The site to be bound mixes two kinds of chemistry. Across a short helix and its neighboring loops, charged side chains and exposed backbone lie beside leucines, valines and prolines, so a binder has to cover nonpolar surface while replacing the water that the polar groups lose. The target is a 2Fe-2S ferredoxin-type domain-containing protein from Pseudomonadota, and the binder is an antibody Fv.

Target sequence: MTRVLFVAPDGSEREAMAEDGHSLMETALRHGIDAISADCGGGCSCATCHVLVDPVWVDRLAPMNETESLMLEFVEDRQDNSRLSCQIELHPLLEGLRVILPSGGG

Starting design: VH: EVQLQQSGPELEKPGASVKISCMASGYTFTDYNMNWVKQSNGKSLEWIGNILPYGDYIRYNQKFKDKATLTVDKSSSTAYMQLKSLTSEDSAVYYCARPGDNPEEGGILAYWGQGTSVTVSS VL: DIVMTQSPATLSVTPGDRVSLSCRASQSIYEYLHWYQQKSHESPRLLIKYASESVIPSRFSGSGSGSDFTLSINSVEPEDVGVYYCQNSKTIVLTFGSGTKLEIK

Co-folded model of the target and the binder:
């Protein structure tokens, strides 16, 4: 189990426990994190699972592929640390991973 | 103690390839990114890319993606960087470097190899 | 890429002087700025992390945030001769300043 911290825009944090090999999106949905949508079911065909990854964690994630990069072009507030949570596979080196939920998530 | 031991100096002809090694000891090799840095003219520093041995996750500075290839050998705790199609502009000192011990130090280059000089004859 | 601009390019000083080295980022990098020292024929050495956190207690201190940063040496010694680099880690691509060479007059 890998601990993940979801940070809301107001700075409040929610802790979630992930099974290794599961996606960050699956972990969020299981823990009732409403700011993350799963409209495409994790198939990387929409941008509704967008998160901002804390910069110190970015280079421990699997690199984004071309499909994720193209889908992120549809994200209004894309930043260098933007990822689609459905494309982030959790593993033990991510213990304590912090991600920031984009604005508009409640 | 963390130690990064690089291979010795290289003298090559234009158009050749060279492969530099960085042998790591004193820590769990798979748990930390290995970064590569080019130093030109004894001063300019440029980040080439990094590789996380855990999953072979590789990131390149776009400037170097067609020049450098990063690999690791987990069984020998050794990172490699291959430079291809060498020109005189590839003459530099190349360093391997590892981040700090804590996750929040991931973007810091806390441990450095001794450097490998590559000279490409004109 | 975030461009890191260091000034001056060379700083010639007398032992005992108090000096400041400037580093400016092309956009805000918050506190994701680190300082290194490289002495002749040596690898770079980390001095300051996150703008102001000293790695080893010393005459070196760092300050600044956002886009403007300063490395200060409160009393220069001959052993401080070398090149000083700032480095951005806010972005995936790590970028370095061009360095400030510190010399003794």
């Amino acid at each position: 189990m890998t601990r993940v911290l979801f940070v809301a825009p107001d700075g409040s944090e929610r802790e979630a426990m992930a099974e290794d090999g599961h996606s960050l999106m699956e972990t969020a949905l299981r823990h009732g994190i409403d700011a993350i949508s799963a409209d495409c079911g994790g198939g990387c065909s929409c941008a509704t699972c967008h998160v901002l990854v804390d910069p110190v964690w970015v280079d421990r994630l699997a690199p984004m592929n071309e499909t994720e990069s193209l889908m992120l072009e549809f994200v209004e507030d894309r930043q260098d640390n933007s990822r689609l949570s459905c494309q982030i596979e959790l593993h033990p080196l991510l213990e304590g991973l912090r991600v920031i939920l984009p604005s508009g998530g409640g | 103690e963390v130690q990064l031991q690089q291979s010795g100096p290289e003298l090559e002809k234009p158009g050749a390839s060279v492969k530099i090694s960085c042998m790591a000891s004193g820590y769990t090799f798979t748990d930390y990114n290995m970064n590569w840095v080019k130093q030109s003219n004894g001063k300019s520093l440029e980040w080439i890319g990094n590789i996380l041995p855990y999953g072979d996750y590789i990131r390149y500075n776009q400037k170097f993606k067609d020049k450098a290839t990063l690999t690791v050998d987990k069984s020998s705790s050794t990172a490699y960087m291959q430079l291809k199609s060498l020109t005189s502009e590839d003459s530099a000192v190349y360093y391997c470097a590892r981040p700090g011990d804590n996750p929040e130090e991931g973007g810091i280059l806390a441990y450095w190899g001794q450097g490998t000089s590559v000279t490409v004859s004109s | 890429d975030i461009v890191m601009t260091q000034s001056p390019a060379t700083l010639s000083v007398t032992p005992g002087d108090r000096v400041s080295l400037s580093c400016r980022a092309s956009q805000s990098i918050y506190e994701y700025l680190h300082w290194y020292q490289q002495k002749s024929h040596e690898s770079p050495r980390l001095l300051i992390k996150y703008a102001s956190e000293s790695v080893i207690p010393s005459r070196f201190s760092g300050s600044g945030s956002g886009s403007d940063f300063t490395l200060s040496i409160n009393s220069v010694e001959p052993e401080d001769v070398g090149v000083y680099y700032c480095q951005n880690s806010k972005t995936i691509v790590l970028t370095f300043g061009s360095g400030t060479k510190l010399e003794i007059k």

All structures and binding effects described here are inferred by computation, and none has been observed in an experiment. Binder residues are labeled heavy or light, and numbering runs sequentially along each chain, without an antibody numbering scheme. Each candidate is made from the incumbent, the best design so far, and compared with it.

## Candidate 1: heavy Asp31Phe + light Tyr50Ile

Heavy Asp31, in CDR-H1, rests against target Leu93, while light Tyr50, in CDR-L2, grazes target Val56. Binding after the two substitutions is predicted to be far weaker, and the starting design remains the incumbent. No reliable pose emerges, so contacts cannot explain the loss, and neither substitution can be blamed alone.

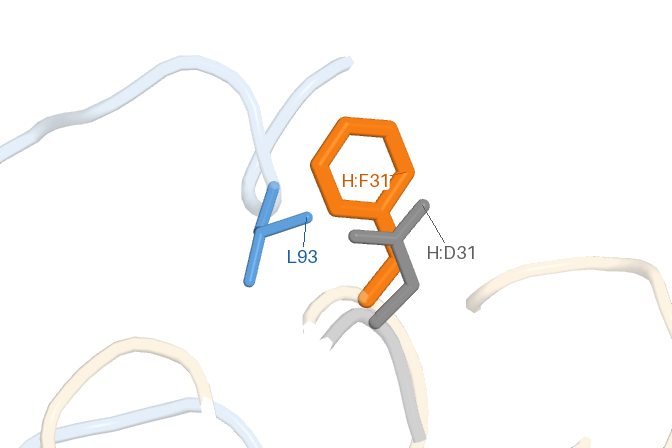
Heavy Asp31Phe beside target Leu93, with the old side chain in gray, the new one in orange and the target in blue. Here and below, any dashes link polar atoms that lie close in one sampled model; only those that persist from model to model count as bonds in the text.

## Candidate 2: heavy Tyr54Leu

Heavy Tyr54, in CDR-H2, lies against target His91 and Leu93. The Tyr54Leu variant is expected to bind much more weakly than the incumbent and is dropped. Its placement on the target is uncertain. Since leucine is also hydrophobic, the loss suggests that tyrosine's flat ring, reach or hydroxyl matters here.

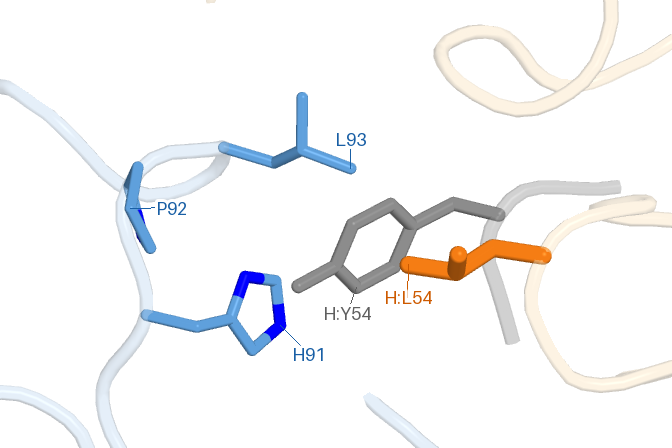
Heavy Tyr54Leu with target His91, Pro92 and Leu93.

## Candidate 3: heavy Glu104Met + light Tyr32Phe

Heavy Glu104, in CDR-H3, only brushes target Val56, and light Tyr32, in CDR-L1, sits against target Pro55. The computed effect of the pair on binding is strongly detrimental, so neither is kept. There is no dependable pose to inspect. One substitution removes a charge and the other a hydroxyl, and either loss could be responsible.

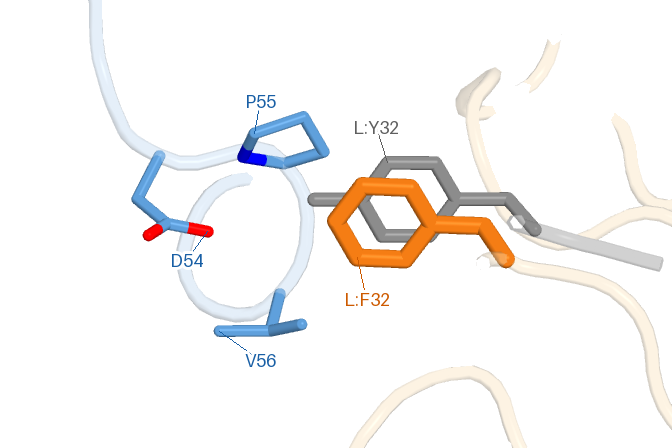
Light Tyr32Phe with target Asp54, Pro55 and Val56.

## Candidate 4: heavy Thr30Asn

Heavy Thr30, in CDR-H1, makes marginal contact with target Leu93. Thr30Asn leaves the modelled hold on the target about as it was, and the incumbent stays. Asparagine skims the same leucine, so one small polar residue apparently serves as well as the other at this edge.

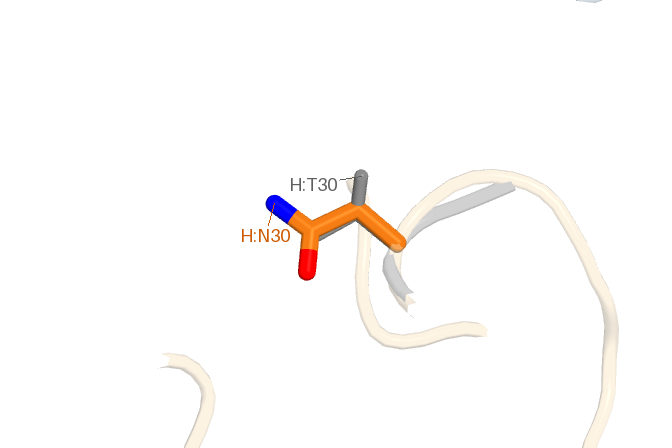
Heavy Thr30Asn, with no target residue near enough to be drawn.

## Candidate 5: heavy Thr30Leu + heavy Tyr57Arg

Heavy Thr30 is at the fringe of target Leu93, whereas heavy Tyr57, in CDR-H2, lies along target Arg60, Leu61, Ala62 and Pro63. Relative to the incumbent, the pair is predicted to be very detrimental to binding and is discarded. The variant has no trustworthy pose. Replacing a broad ring with a positive charge near target Arg60 is a plausible cause, although the new leucine may also contribute.

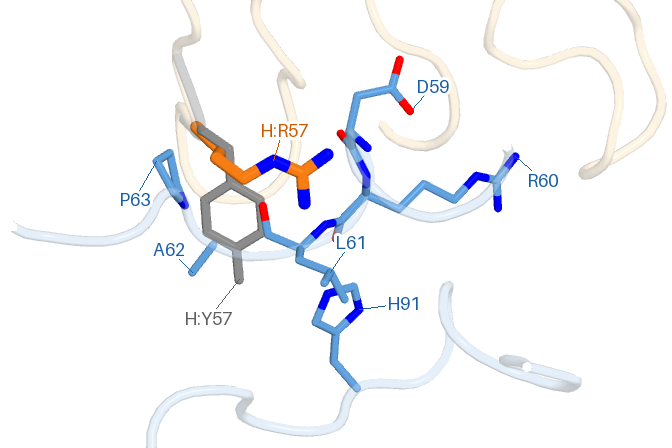
Heavy Tyr57Arg, laid onto the earlier design's pose, with target Asp59 through Pro63 and His91.

## Candidate 6: heavy Tyr57Trp

This substitution changes only heavy Tyr57, the ring covering target Arg60 through Pro63. Predicted binding after Tyr57Trp is stronger, and the variant becomes the incumbent. Tryptophan keeps the tyrosine's contacts and also reaches target His91. The larger indole probably helps by spanning separate stretches of the target chain with one rigid surface.

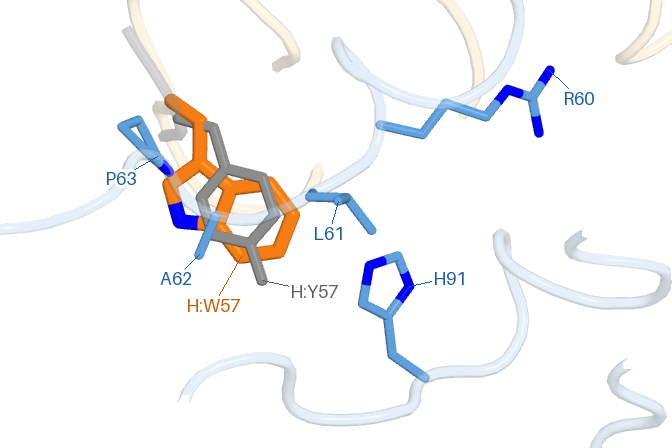
Heavy Tyr57Trp with target Arg60, Leu61, Ala62, Pro63 and His91.

## Candidate 7: heavy Arg59Lys

Heavy Arg59, in CDR-H2, hydrogen-bonds to the backbone of target Val58 and Leu61 and leans on target Asp59 and Pro63, close to the like charge of target Arg83. The Arg59Lys variant is expected to show weaker binding than the incumbent and is set aside. Lysine retains only the packing against target Asp59. Positive charge alone seems insufficient, probably because arginine's branched guanidinium can donate to several backbone carbonyls in a geometry that lysine does not match.

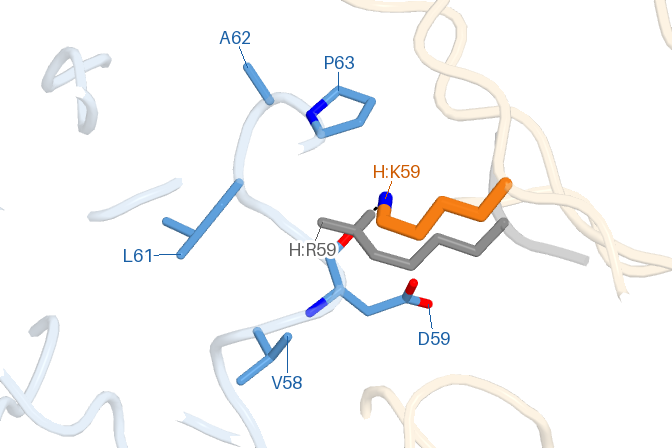
Heavy Arg59Lys with target Val58, Asp59, Leu61, Ala62 and Pro63.

## Candidate 8: light Lys90His

Light Lys90, in CDR-L3, just reaches target Pro55. The modelled effect of Lys90His on binding is roughly neutral, and the incumbent is unchanged. Histidine makes the same glancing contact, suggesting that the lysine's charge contributes little here.

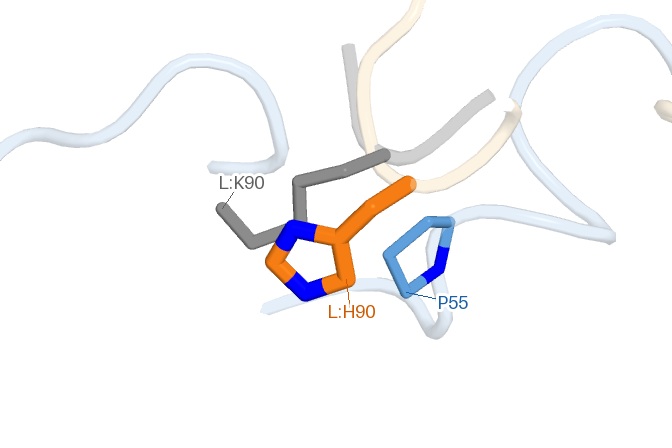
Light Lys90His beside target Pro55.

## Candidate 9: heavy Trp57Val

Heavy Trp57 covers target Arg60 through Pro63, together with target His91. Trp57Val leaves the predicted hold far looser than the incumbent's, so tryptophan stays. The variant cannot be placed with confidence. A short, branched side chain presumably cannot span the surface that tyrosine covers and tryptophan covers more fully.

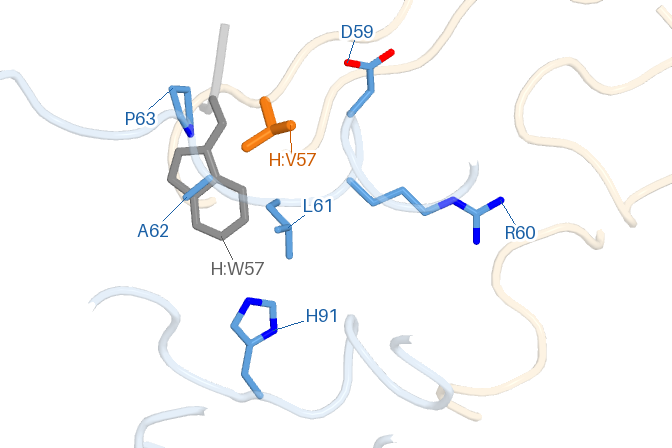
Heavy Trp57Val with target Asp59 through Pro63 and His91.

## Candidate 10: light Leu94Lys

Light Leu94, in CDR-L3, has no consistent contact with the target. Leu94Lys is predicted to benefit binding, and it joins heavy Tyr57Trp in the new incumbent. The lysine forms a salt bridge with target Asp59. Heavy Arg59 gains a salt bridge to the same aspartate, while heavy Leu52 loses its packing against target Leu93. The gain likely comes from giving the target's carboxylate a long, positively charged partner at a previously unused position.

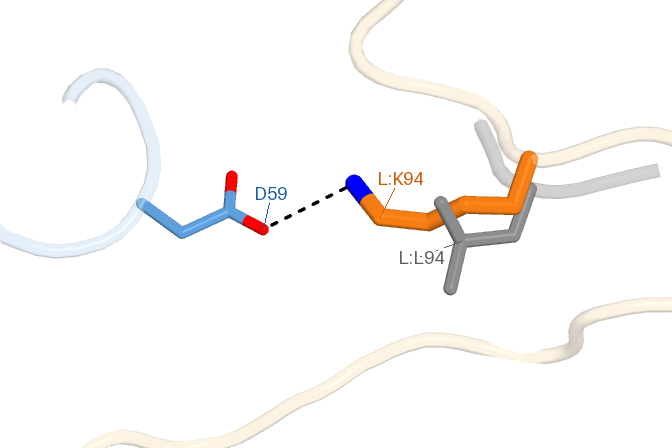
Light Leu94Lys beside target Asp59.

## Candidate 11: light Ile92Pro

Light Ile92, in CDR-L3, contacts target Val58 and Asp80, and its backbone hydrogen-bonds to that aspartate. Computed binding after Ile92Pro is about the same, and the incumbent stands. Proline still touches target Asp80 but loses target Val58 and, having no backbone NH, the hydrogen bond. Those interactions may be minor, or proline's rigidity may offset their loss.

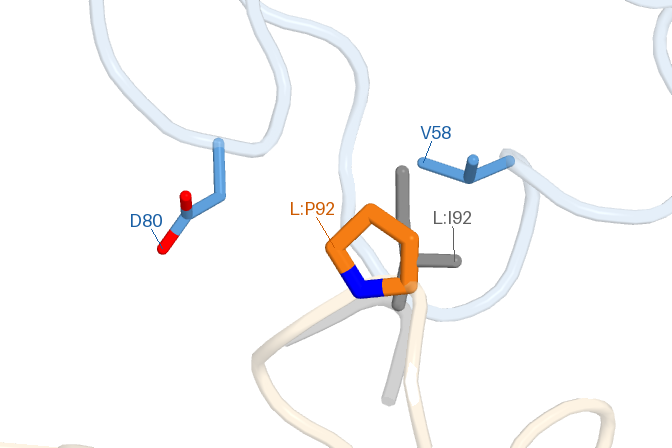
Light Ile92Pro with target Val58 and Asp80.

## Candidate 12: light Ile92Ala

Here light Ile92, which meets target Val58 and Asp80, is trimmed to a methyl side chain. The Ile92Ala variant is expected to bind on par with the incumbent and is not adopted. The backbone hydrogen bond to target Asp80 survives, but the side-chain packing goes, as does the contact of light Tyr32 with target Val56. Taken with the proline result, this suggests that neither the bulk nor the hydrogen bond is essential by itself.

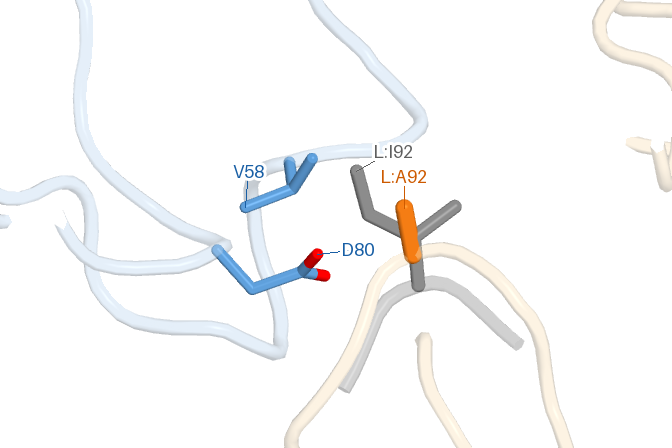
Light Ile92Ala with target Val58 and Asp80.

## Candidate 13: heavy Arg59Pro

Heavy Arg59 now hydrogen-bonds to the backbone of target Val58, Asp59 and Leu61, pairs with the charge of target Asp59 and rests against that residue and target Pro63. The predicted effect of Arg59Pro on binding is severely detrimental, and arginine is retained. No credible pose results. Proline can supply neither the hydrogen bonds nor the charge, and it may also distort the local backbone.

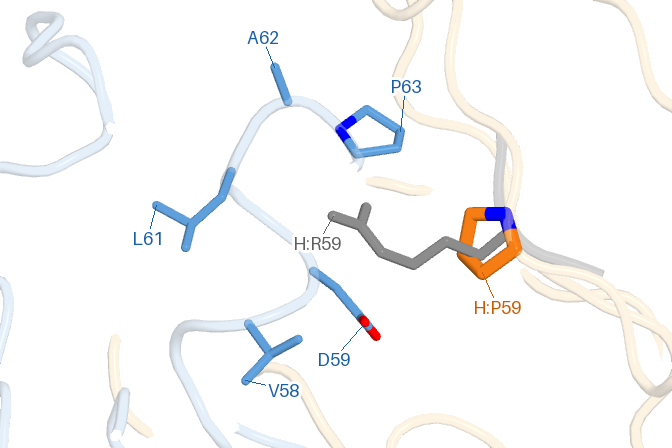
Heavy Arg59Pro, laid onto the earlier design's pose, with target Val58, Asp59, Leu61, Ala62 and Pro63.

## Candidate 14: heavy Asn33Pro + light Tyr50Val

Heavy Asn33, in CDR-H1, hydrogen-bonds to the backbone of target Asp59, and light Tyr50 now sits against target Val56. Together the substitutions leave the modelled hold tighter, and both pass into the new incumbent. The proline presses against target Asp59, while the valine has no lasting target contact. Heavy Leu52 regains target Leu93, and heavy Arg59 loses both its salt bridge to target Asp59 and its hydrogen bond to that residue's backbone.

These exchanges do not clearly explain the gain. Proline might stiffen CDR-H1 in a useful shape, but neither substitution is tested alone.

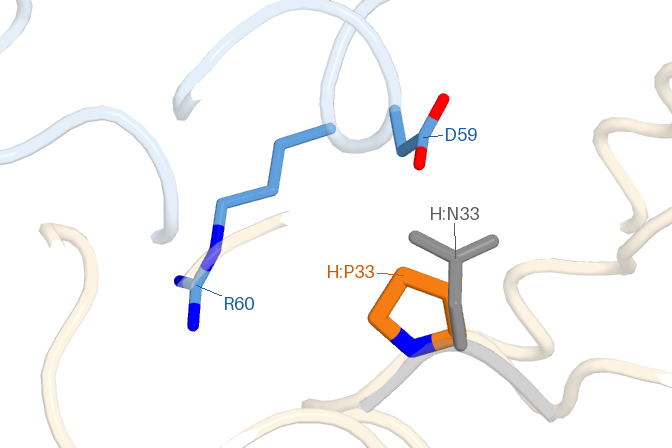
Heavy Asn33Pro with target Asp59 and Arg60.

## Candidate 15: heavy Asp31Gly

Heavy Asp31 still rests against target Leu93. Asp31Gly is predicted to be about neutral for binding, so the incumbent keeps aspartate. Glycine only grazes target Arg60 and Leu93. The side chain therefore seems dispensable, which leaves open whether the bulky phenylalanine of candidate 1 can fit.

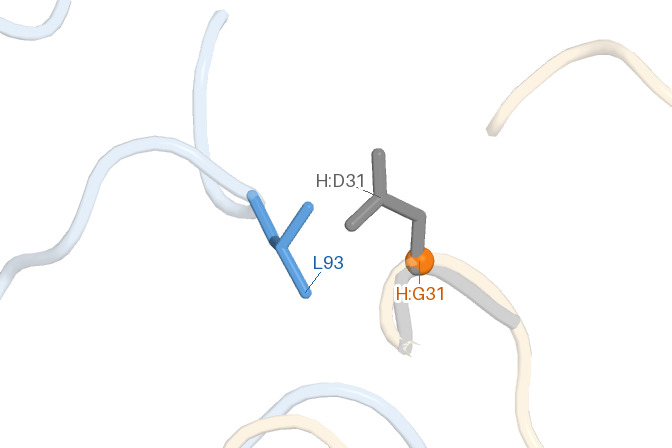
Heavy Asp31Gly beside target Leu93.

## Candidate 16: heavy Gly55Lys

Heavy Gly55, in CDR-H2, makes no persistent contact with the target. Predicted binding after Gly55Lys is essentially unchanged, and the substitution is not carried forward. Lysine forms a salt bridge with target Glu89 and lies against target His91. Heavy Tyr54 picks up target Pro92, heavy Trp57 reaches target Glu89, and heavy Arg59 recovers its bond to the backbone of target Asp59. However, heavy Leu52 loses target Leu93, and light Ile92 loses its packing and hydrogen bond with target Asp80. The gains and losses may simply cancel.

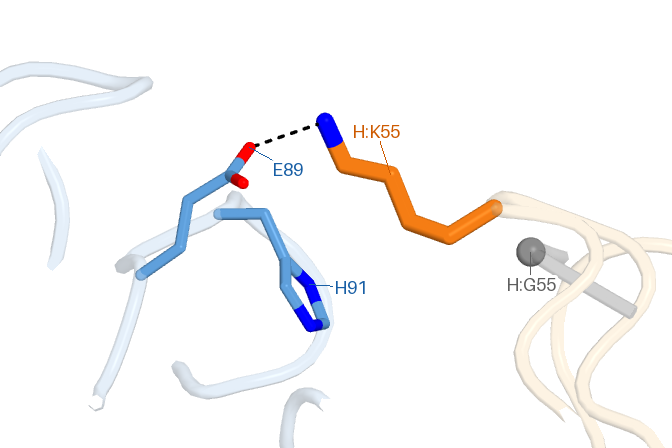
Heavy Gly55Lys with target Glu89 and His91.

## The resulting design

The best design overall is candidate 14, which carries heavy Asn33Pro + heavy Tyr57Trp + light Tyr50Val + light Leu94Lys. It is predicted to bind far better than the starting design, and its interface is modelled with confidence.

Final sequence: VH: EVQLQQSGPELEKPGASVKISCMASGYTFTDYPMNWVKQSNGKSLEWIGNILPYGDWIRYNQKFKDKATLTVDKSSSTAYMQLKSLTSEDSAVYYCARPGDNPEEGGILAYWGQGTSVTVSS VL: DIVMTQSPATLSVTPGDRVSLSCRASQSIYEYLHWYQQKSHESPRLLIKVASESVIPSRFSGSGSGSDFTLSINSVEPEDVGVYYCQNSKTIVKTFGSGTKLEIK

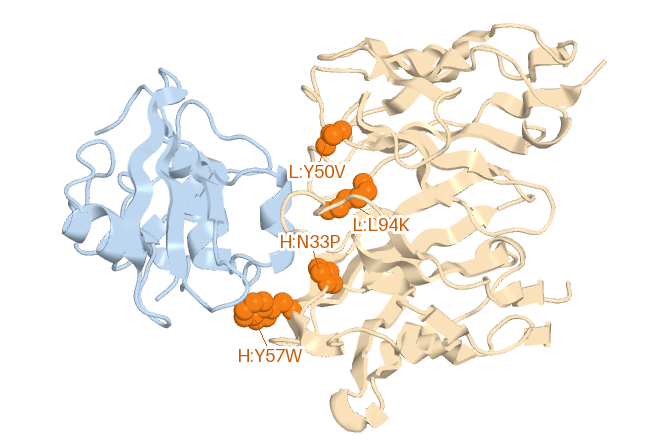
The whole final complex, with the target in pale blue, the binder in pale orange and the side chains that differ from the start as orange spheres.

## What this target wants

The predictions favor an interface built around CDR-H2. Heavy position 57 does best with a large aromatic side chain, tryptophan among those tried, covering target Arg60 through Pro63 and reaching target His91. Heavy position 54 favors tyrosine over leucine against target His91 and Leu93, and heavy position 59 favors arginine, which bonds to the backbone of target Val58 and Leu61.

The polar focus is target Asp59. The favored arrangement gives it a salt bridge from light Lys94, a hydrogen bond from the unvaried heavy Asn50 and packing from heavy Pro33, although that proline is supported only in combination with light Val50.

Heavy positions 30, 31 and 55 and light positions 90 and 92 tolerate the single substitutions tried without a predicted gain, even when a new salt bridge appears. The predictions argue against replacing the rings at heavy 54 and 57 with smaller aliphatic side chains, and against exchanging heavy Arg59, even for lysine. They also disfavor heavy Asp31Phe + light Tyr50Ile, heavy Glu104Met + light Tyr32Phe and heavy Thr30Leu + heavy Tyr57Arg, each judged only as a pair.